Mutations in a nanobody against a Sporosarcina DUF2187 protein

The starting design is a 119-residue nanobody with no reliably modelled position on its target, a DUF2187 domain-containing protein from Sporosarcina. All structures and binding outcomes here are computational predictions, not measurements.

Starting design: QVQLVESGGGLVQAGGSLRLSCAASGSISSIYVMGWYRQAPGKQRELVATISSDGSTDYADSVKGRFTISRDNAKNTVYLQMNSLKPEDTAVYYCRHVQVRRSLLEGYWGQGTQVTVSS

Target: MYAIHYFEDKVEVLNVASRIIPAADESVRIKGRNGKIVSVEKVGETKYFVVVEFEKIVEKSSANLSKFGMKRK

The predicted pose of the binder on its target:
Amino acid sequence: MYAIHYFEDKVEVLNVASRIIPAADESVRIKGRNGKIVSVEKVGETKYFVVVEFEKIVEKSSANLSKFGMKRK
Amino acid sequence: QVQLVESGGGLVQAGGSLRLSCAASGSISSIYVMGWYRQAPGKQRELVATISSDGSTDYADSVKGRFTISRDNAKNTVYLQMNSLKPEDTAVYYCRHVQVRRSLLEGYWGQGTQVTVSS
Repeated sequence: MYAIHYFEDKVEVLNVASRIIPAADESVRIKGRNGKIVSVEKVGETKYFVVVEFEKIVEKSSANLSKFGMKRK
Repeated sequence: QVQLVESGGGLVQAGGSLRLSCAASGSISSIYVMGWYRQAPGKQRELVATISSDGSTDYADSVKGRFTISRDNAKNTVYLQMNSLKPEDTAVYYCRHVQVRRSLLEGYWGQGTQVTVSS
């Protein structure tokens, strides 16, 4: 059983116990946010650090972007 | 960038003690794990002991009860107190620093320091 610490920059967004160690480039969903594992590093006998890059909100906000763009164009 | 400077290795008789030091300098994150790995000739590099920025420690089974890792936060330095040394502890000991910075895992190795335990 491993402690997996997930980070977005310097903010720990999830800490879970798991028998499975995640891999780089693996897709993840953490607390409603989609992201991709950037890197994984063993930092103890049973402890791993994982950095995640989450999807940008801009595509989910395209309706707001279209409203601003249409009004001005 | 982080630079690591190891010291404290040497030759010691079985049953003796040594203390290793690893001083970190440069752009040090508030989120890190530091510690030592070791590599004996013809063997794979193995984890020995680590200490996290939150103070938690971890030890390889082969060194539990004999080795103690500690940290001086003011000096950004970790120490490995090695007691009851055995010939099987003979290896090059490498300081390892892993940190989370700029949305990346950054890993650094020291140059290594030789520990030789004579029987």

Numbering runs sequentially along each chain rather than following an antibody scheme. Mutations are always in the binder, and each variant is made from and compared with the template, the best design so far.

The first variant changes CDR3 arginine 101, which has no dependable contacts, to glycine. Its predicted grip is tighter, and it becomes the template. The binder now settles on the target, with Gly101 brushing target Lys10. Removing a bulky positive side chain near that lysine may relieve crowding or repulsion.

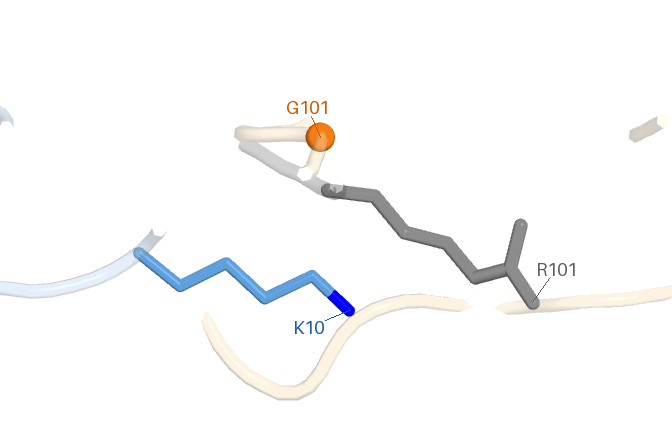
Arginine 101 to glycine beside target Lys10, with the old side chain gray, the new one orange and target residues blue. Only one of the repeated predictions is pictured each time, with dashes for its possible hydrogen bonds; the text follows the consensus of the predictions, so the two can differ.

In CDR2, aspartate 58, which packs against target Glu45 and hydrogen-bonds to its backbone, is changed to alanine. Predicted affinity comes out behind the template's. The binder's placement becomes uncertain, plausibly because a methyl group cannot make that hydrogen bond.

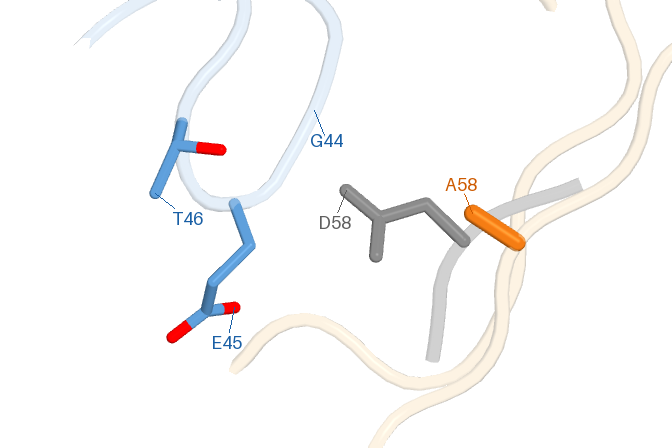
Aspartate 58 to alanine, with target Gly44, Glu45 and Thr46.

CDR3 leucine 104, which grazes target Val38, Ser39 and Val51, is changed to tyrosine. This renders the binder neither more nor less potent in prediction, and the template stays. The ring skims only Ser39 and Val51. New contacts elsewhere, including hydrogen bonds from binder Thr50 and Arg102 to the target backbone, bring no net benefit.

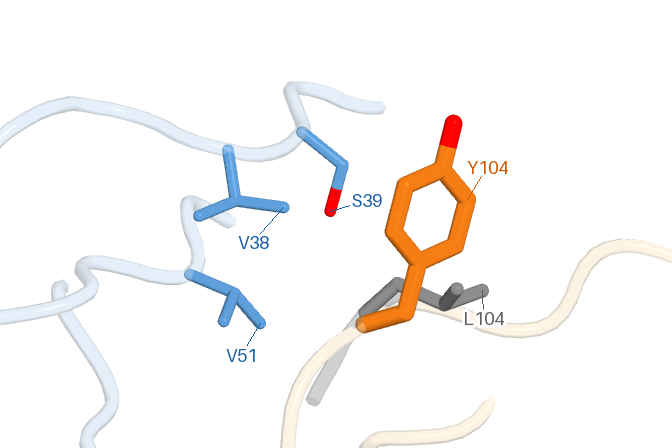
Leucine 104 to tyrosine, with target Val38, Ser39 and Val51.

CDR1 valine 33 rests against target Val43 and Phe49 and is mutated to phenylalanine. The variant's modelled grip is looser. No reliable arrangement emerges, suggesting that the ring is too large for this hydrophobic spot.

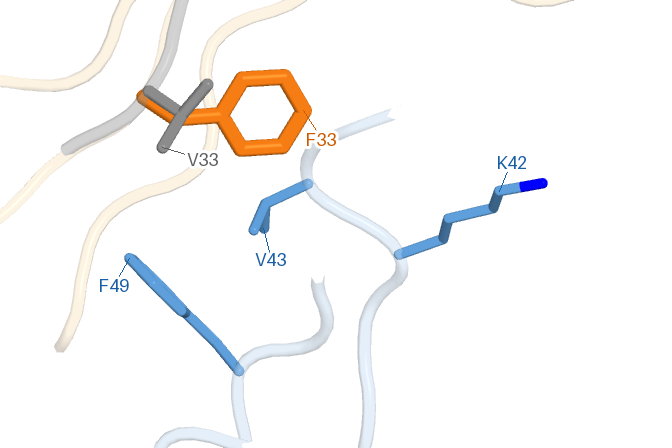
Valine 33 to phenylalanine, with target Lys42, Val43 and Phe49.

Leucine 105 in CDR3 is changed to methionine. The leucine lies against target Ser39, Val40, Glu41, Phe49 and Val51, and its backbone hydrogen-bonds to Ser39. Computed affinity falls behind, and the complex is no longer well defined. Methionine is also hydrophobic, but its flexible, unbranched chain may fill the site less well.

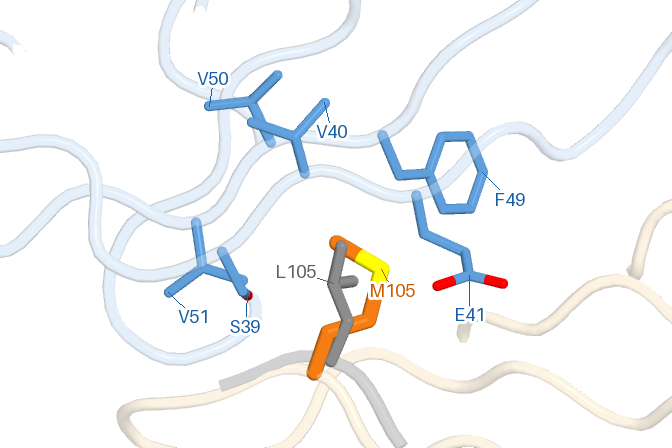
Leucine 105 to methionine, with target Ser39 to Glu41 and Phe49 to Val51.

Leucine 104, at the margin of target Val38, Ser39 and Val51, is next changed to arginine. The binder is predicted to be more potent, and this variant becomes the template. Arg104 makes the same light contacts, while binder Arg102 gains a salt bridge with target Asp9. The benefit may therefore be indirect, through the set of the loop.

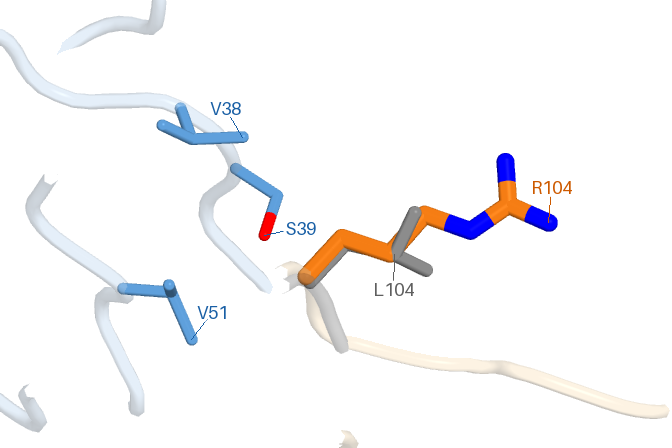
Leucine 104 to arginine, with target Val38, Ser39 and Val51.

Leucine 105, seated between target Ser39 to Glu41 and Phe49 to Val51, is changed to phenylalanine. The predicted grip is far looser. The binder has no settled position, probably because a rigid ring does not fit where leucine does.

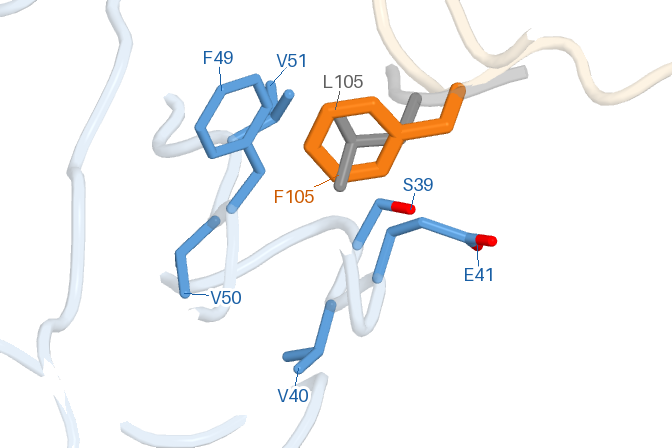
Leucine 105 to phenylalanine, with target Ser39 to Glu41 and Phe49 to Val51.

One variant combines valine 33 to threonine, glycine 101 to phenylalanine and arginine 104 to isoleucine. The valine packs against target Val43 and Phe49, while the other two make only glancing contacts. Predicted affinity comes out far behind, with no dependable docking. A hydroxyl in a hydrophobic patch or renewed bulk at 101 could contribute, but the effects cannot be separated.

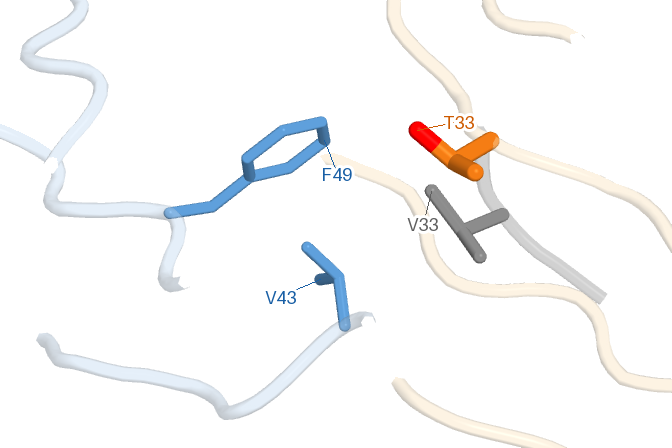
Valine 33 to threonine, with target Val43 and Phe49.

Arginine 104 to isoleucine is then made alone, replacing a residue that skims target Val38, Ser39 and Val51. It renders the binder less potent in the model. Isoleucine touches the same residues, so the contacts do not explain the loss. The drop is smaller than in the triple variant, implicating the other mutations there too.

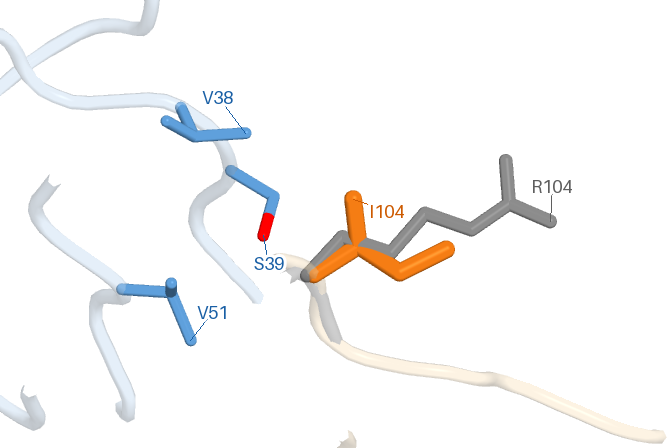
Arginine 104 to isoleucine, with target Val38, Ser39 and Val51.

Isoleucine 31 to lysine in CDR1 is combined with valine 100 to alanine and glycine 101 to serine. Ile31 and Val100 pack against target Phe7, Val100 also meets Phe49, and Gly101 brushes Lys10. The expected grip is looser. Lys31 gains a salt bridge with target Glu12, and CDR2 gains hydrogen bonds. However, Ala100 no longer reaches Phe49, and both the Arg102 salt bridge and the Leu105 hydrogen bond disappear, losses that apparently outweigh the gains.

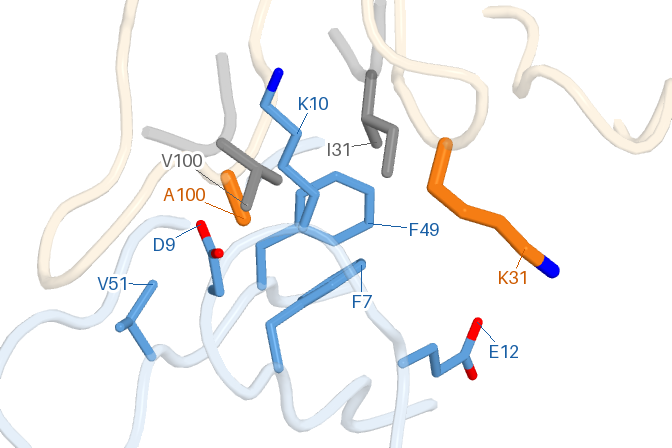
Valine 100 to alanine and isoleucine 31 to lysine, with target residues including Phe7, Glu12 and Phe49.

Another variant changes arginine 102 to tryptophan, serine 103 to methionine and arginine 104 to asparagine. Arg102 pairs with target Asp9, and the other two lie lightly near target Val38 and Val51. Computed affinity trails the template's. All three replacements merely graze the target, and the lost salt bridge is one plausible cause.

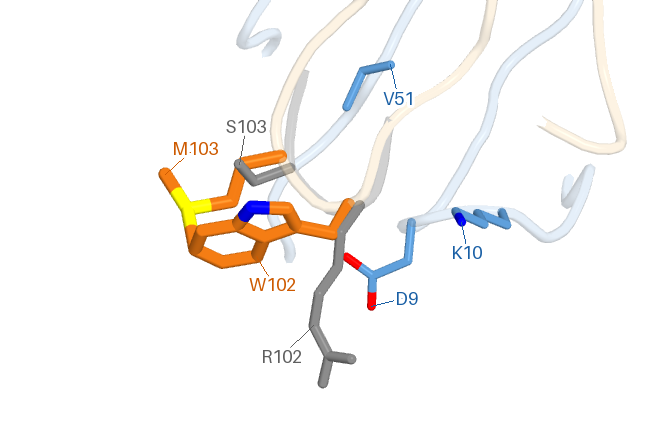
Arginine 102 to tryptophan and serine 103 to methionine, with target Asp9, Lys10 and Val51.

CDR2 serine 52, in faint contact with target Lys47, is mutated to valine. Predicted potency declines. Valine brushes target Lys47 and Phe49, and binder Thr50 gains packing against target Val43, so the contacts offer no clear reason.

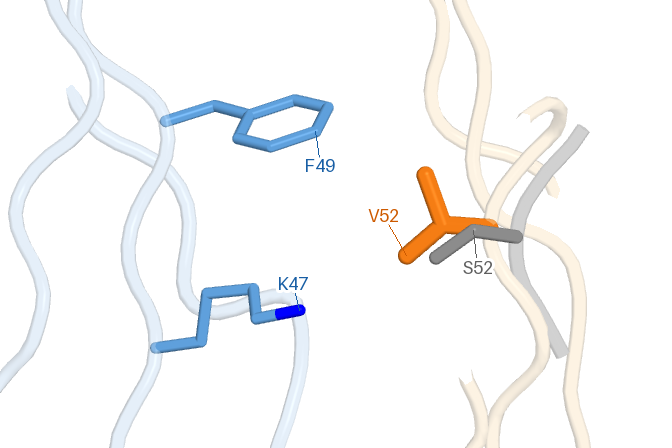
Serine 52 to valine, with target Lys47 and Phe49.

Valine 33 to isoleucine is paired with aspartate 58 to tyrosine. The valine rests on target Val43 and Phe49, and the aspartate lies against target Gly44 and Glu45, bonding to the latter's backbone. The modelled grip is far looser, and no trustworthy placement remains. As with alanine at 58, losing the aspartate's hydrogen bond may matter, though added bulk at either position could too.

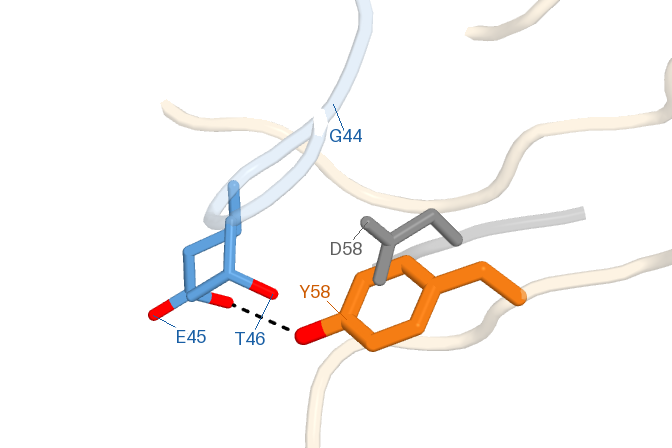
Aspartate 58 to tyrosine, with target Gly44, Glu45 and Thr46.

Valine 33, against target Val43 and Phe49, is changed to methionine, together with serine 103, which grazes target Val38 and Val51, to arginine. Predicted affinity comes out ahead, and both mutations enter the template. Met33 retains only Val43, while Arg103 forms a salt bridge with target Glu53. That charge pair is a likely contributor, although neither mutation is tested alone.

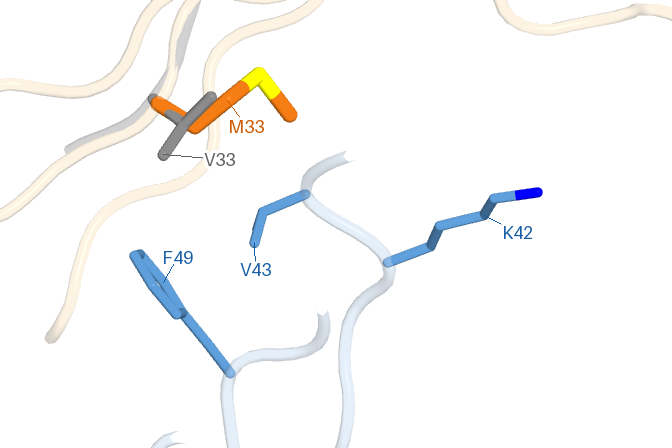
Valine 33 to methionine, with target Lys42, Val43 and Phe49.

Arginine 102 to serine is combined with leucine 105 to isoleucine, altering both the partner of target Asp9 and the residue seated by target Phe49 and Val51. The pair renders the binder far less potent in prediction. Ser102 hydrogen-bonds to Asp9, and Ile105 keeps leucine's contacts and adds target Val50. The missing charge or isoleucine's different branching could be responsible.

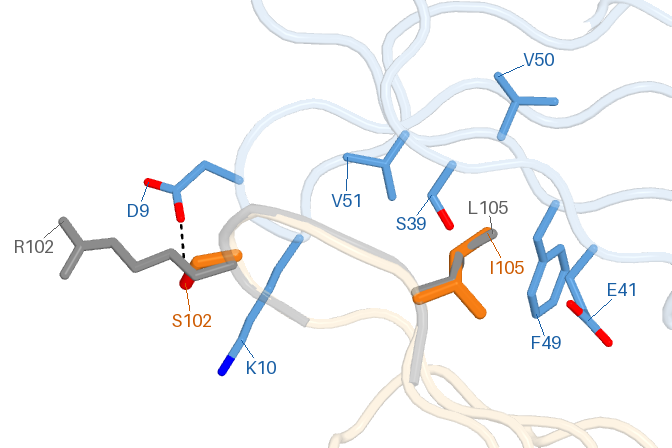
Leucine 105 to isoleucine and arginine 102 to serine, with target residues including Asp9, Ser39, Phe49 and Val51.

Glycine 101 to asparagine accompanies arginine 104 to lysine. The glycine brushes target Lys10, and the arginine target Val38, Ser39 and Val51. The predicted grip is far looser, and the binder's position becomes unclear. Since lysine preserves the charge, the loop may need glycine's backbone freedom or arginine's particular shape.

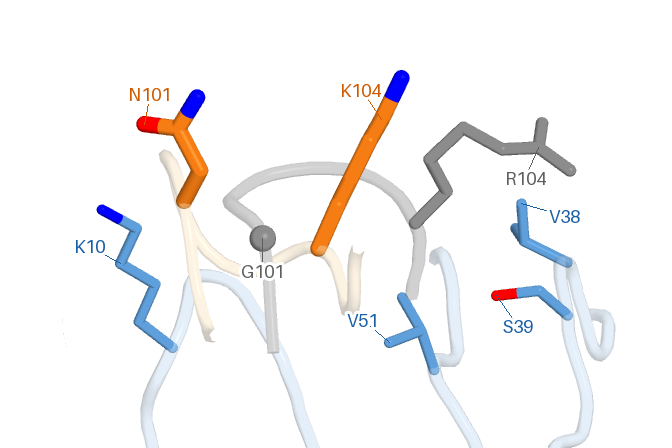
Arginine 104 to lysine and glycine 101 to asparagine, laid onto the template's pose, with target Lys10, Val38, Ser39 and Val51.

Leucine 105 to phenylalanine is repeated on the present template, where the leucine still packs against target Ser39 to Glu41, Phe49 and Val51. Computed affinity comes out far behind, again without a well-defined complex. The recurrence supports a steric limit at this site.

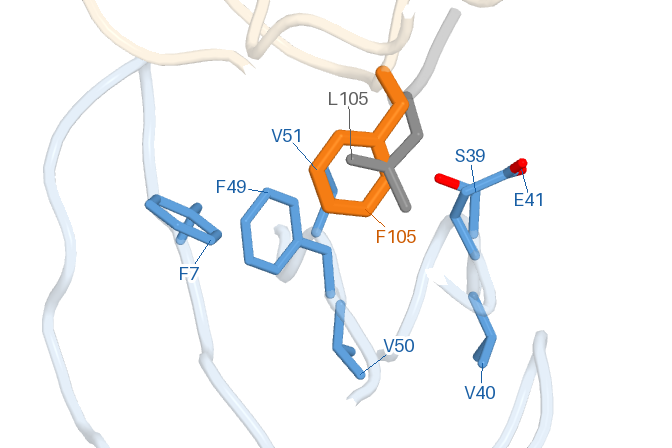
Leucine 105 to phenylalanine, with target residues including Ser39, Glu41, Phe49 and Val51.

Methionine 33 to valine is combined with serine 56 to isoleucine and glycine 107 to valine. Met33 packs against target Val43, Ser56 hydrogen-bonds to target Lys47, and Gly107 has no consistent contact. The binder is predicted to be more potent, and all three are carried forward. Val33 regains target Phe49, Val107 packs against target Glu41, and binder Arg96 gains a hydrogen bond to the backbone of target Lys42. Ile56 makes no lasting contact. Fuller coverage of the target strand may explain the gain, but no single mutation can be credited.

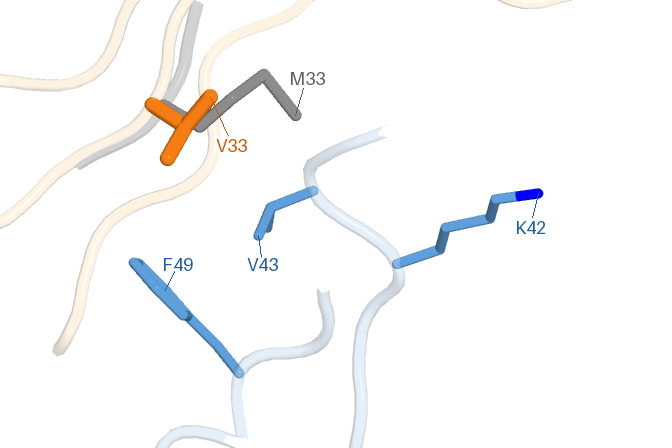
Methionine 33 to valine, with target Lys42, Val43 and Phe49.

Tyrosine 59 to histidine is combined with arginine 96 to aspartate and arginine 102 to glutamate. Tyr59 grazes target Glu45, while the arginines form salt bridges with target Glu41 and Asp9, respectively. The expected grip is looser. His59 and Asp96 make no regular contact, and Glu102 only skims target Asp9 and Lys10. Placing acids opposite acids probably turns attraction into repulsion.

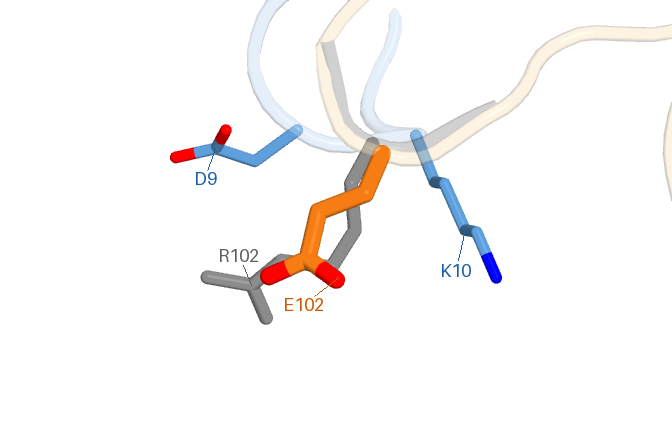
Arginine 102 to glutamate, with target Asp9 and Lys10.

The best design overall differs from the start by Ile56, Gly101, Arg103, Arg104 and Val107. It is predicted to bind far better than the start, with a confidently modelled interface.

Final design: QVQLVESGGGLVQAGGSLRLSCAASGSISSIYVMGWYRQAPGKQRELVATISSDGITDYADSVKGRFTISRDNAKNTVYLQMNSLKPEDTAVYYCRHVQVGRRRLEVYWGQGTQVTVSS

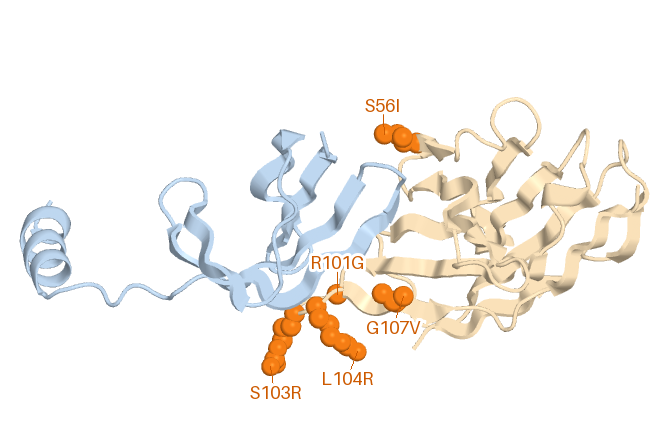
The final complex, with the target pale blue, the binder pale orange and side chains that differ from the start as orange spheres.

The predictions favor a binder that covers the target's strand surface with modestly sized aliphatic side chains. Binder Ile31 and Val100 meet target Phe7 and Phe49, Val33 meets Val43 and Phe49, and Val98 and Val107 lie against Glu41. Binder Leu105 packs across target Ser39 to Glu41, Phe49 and Val51, and leucine is preferred to every replacement tried there.

Around this core, the models favor arginines at binder 96 and 102, opposite target Glu41 and Asp9, and aspartate at 58, bonding to the backbone of target Glu45, where framework Leu47 also packs. Glycine at 101 and arginine at 104 are favored despite their slight contact. Arg103 is retained, though its salt bridge is not among the final interface's main contacts. The predictions argue against aromatic rings at 33 or 105, bulk at 101, and variants that give up the Asp58 hydrogen bond or the salt bridges of Arg96 and Arg102.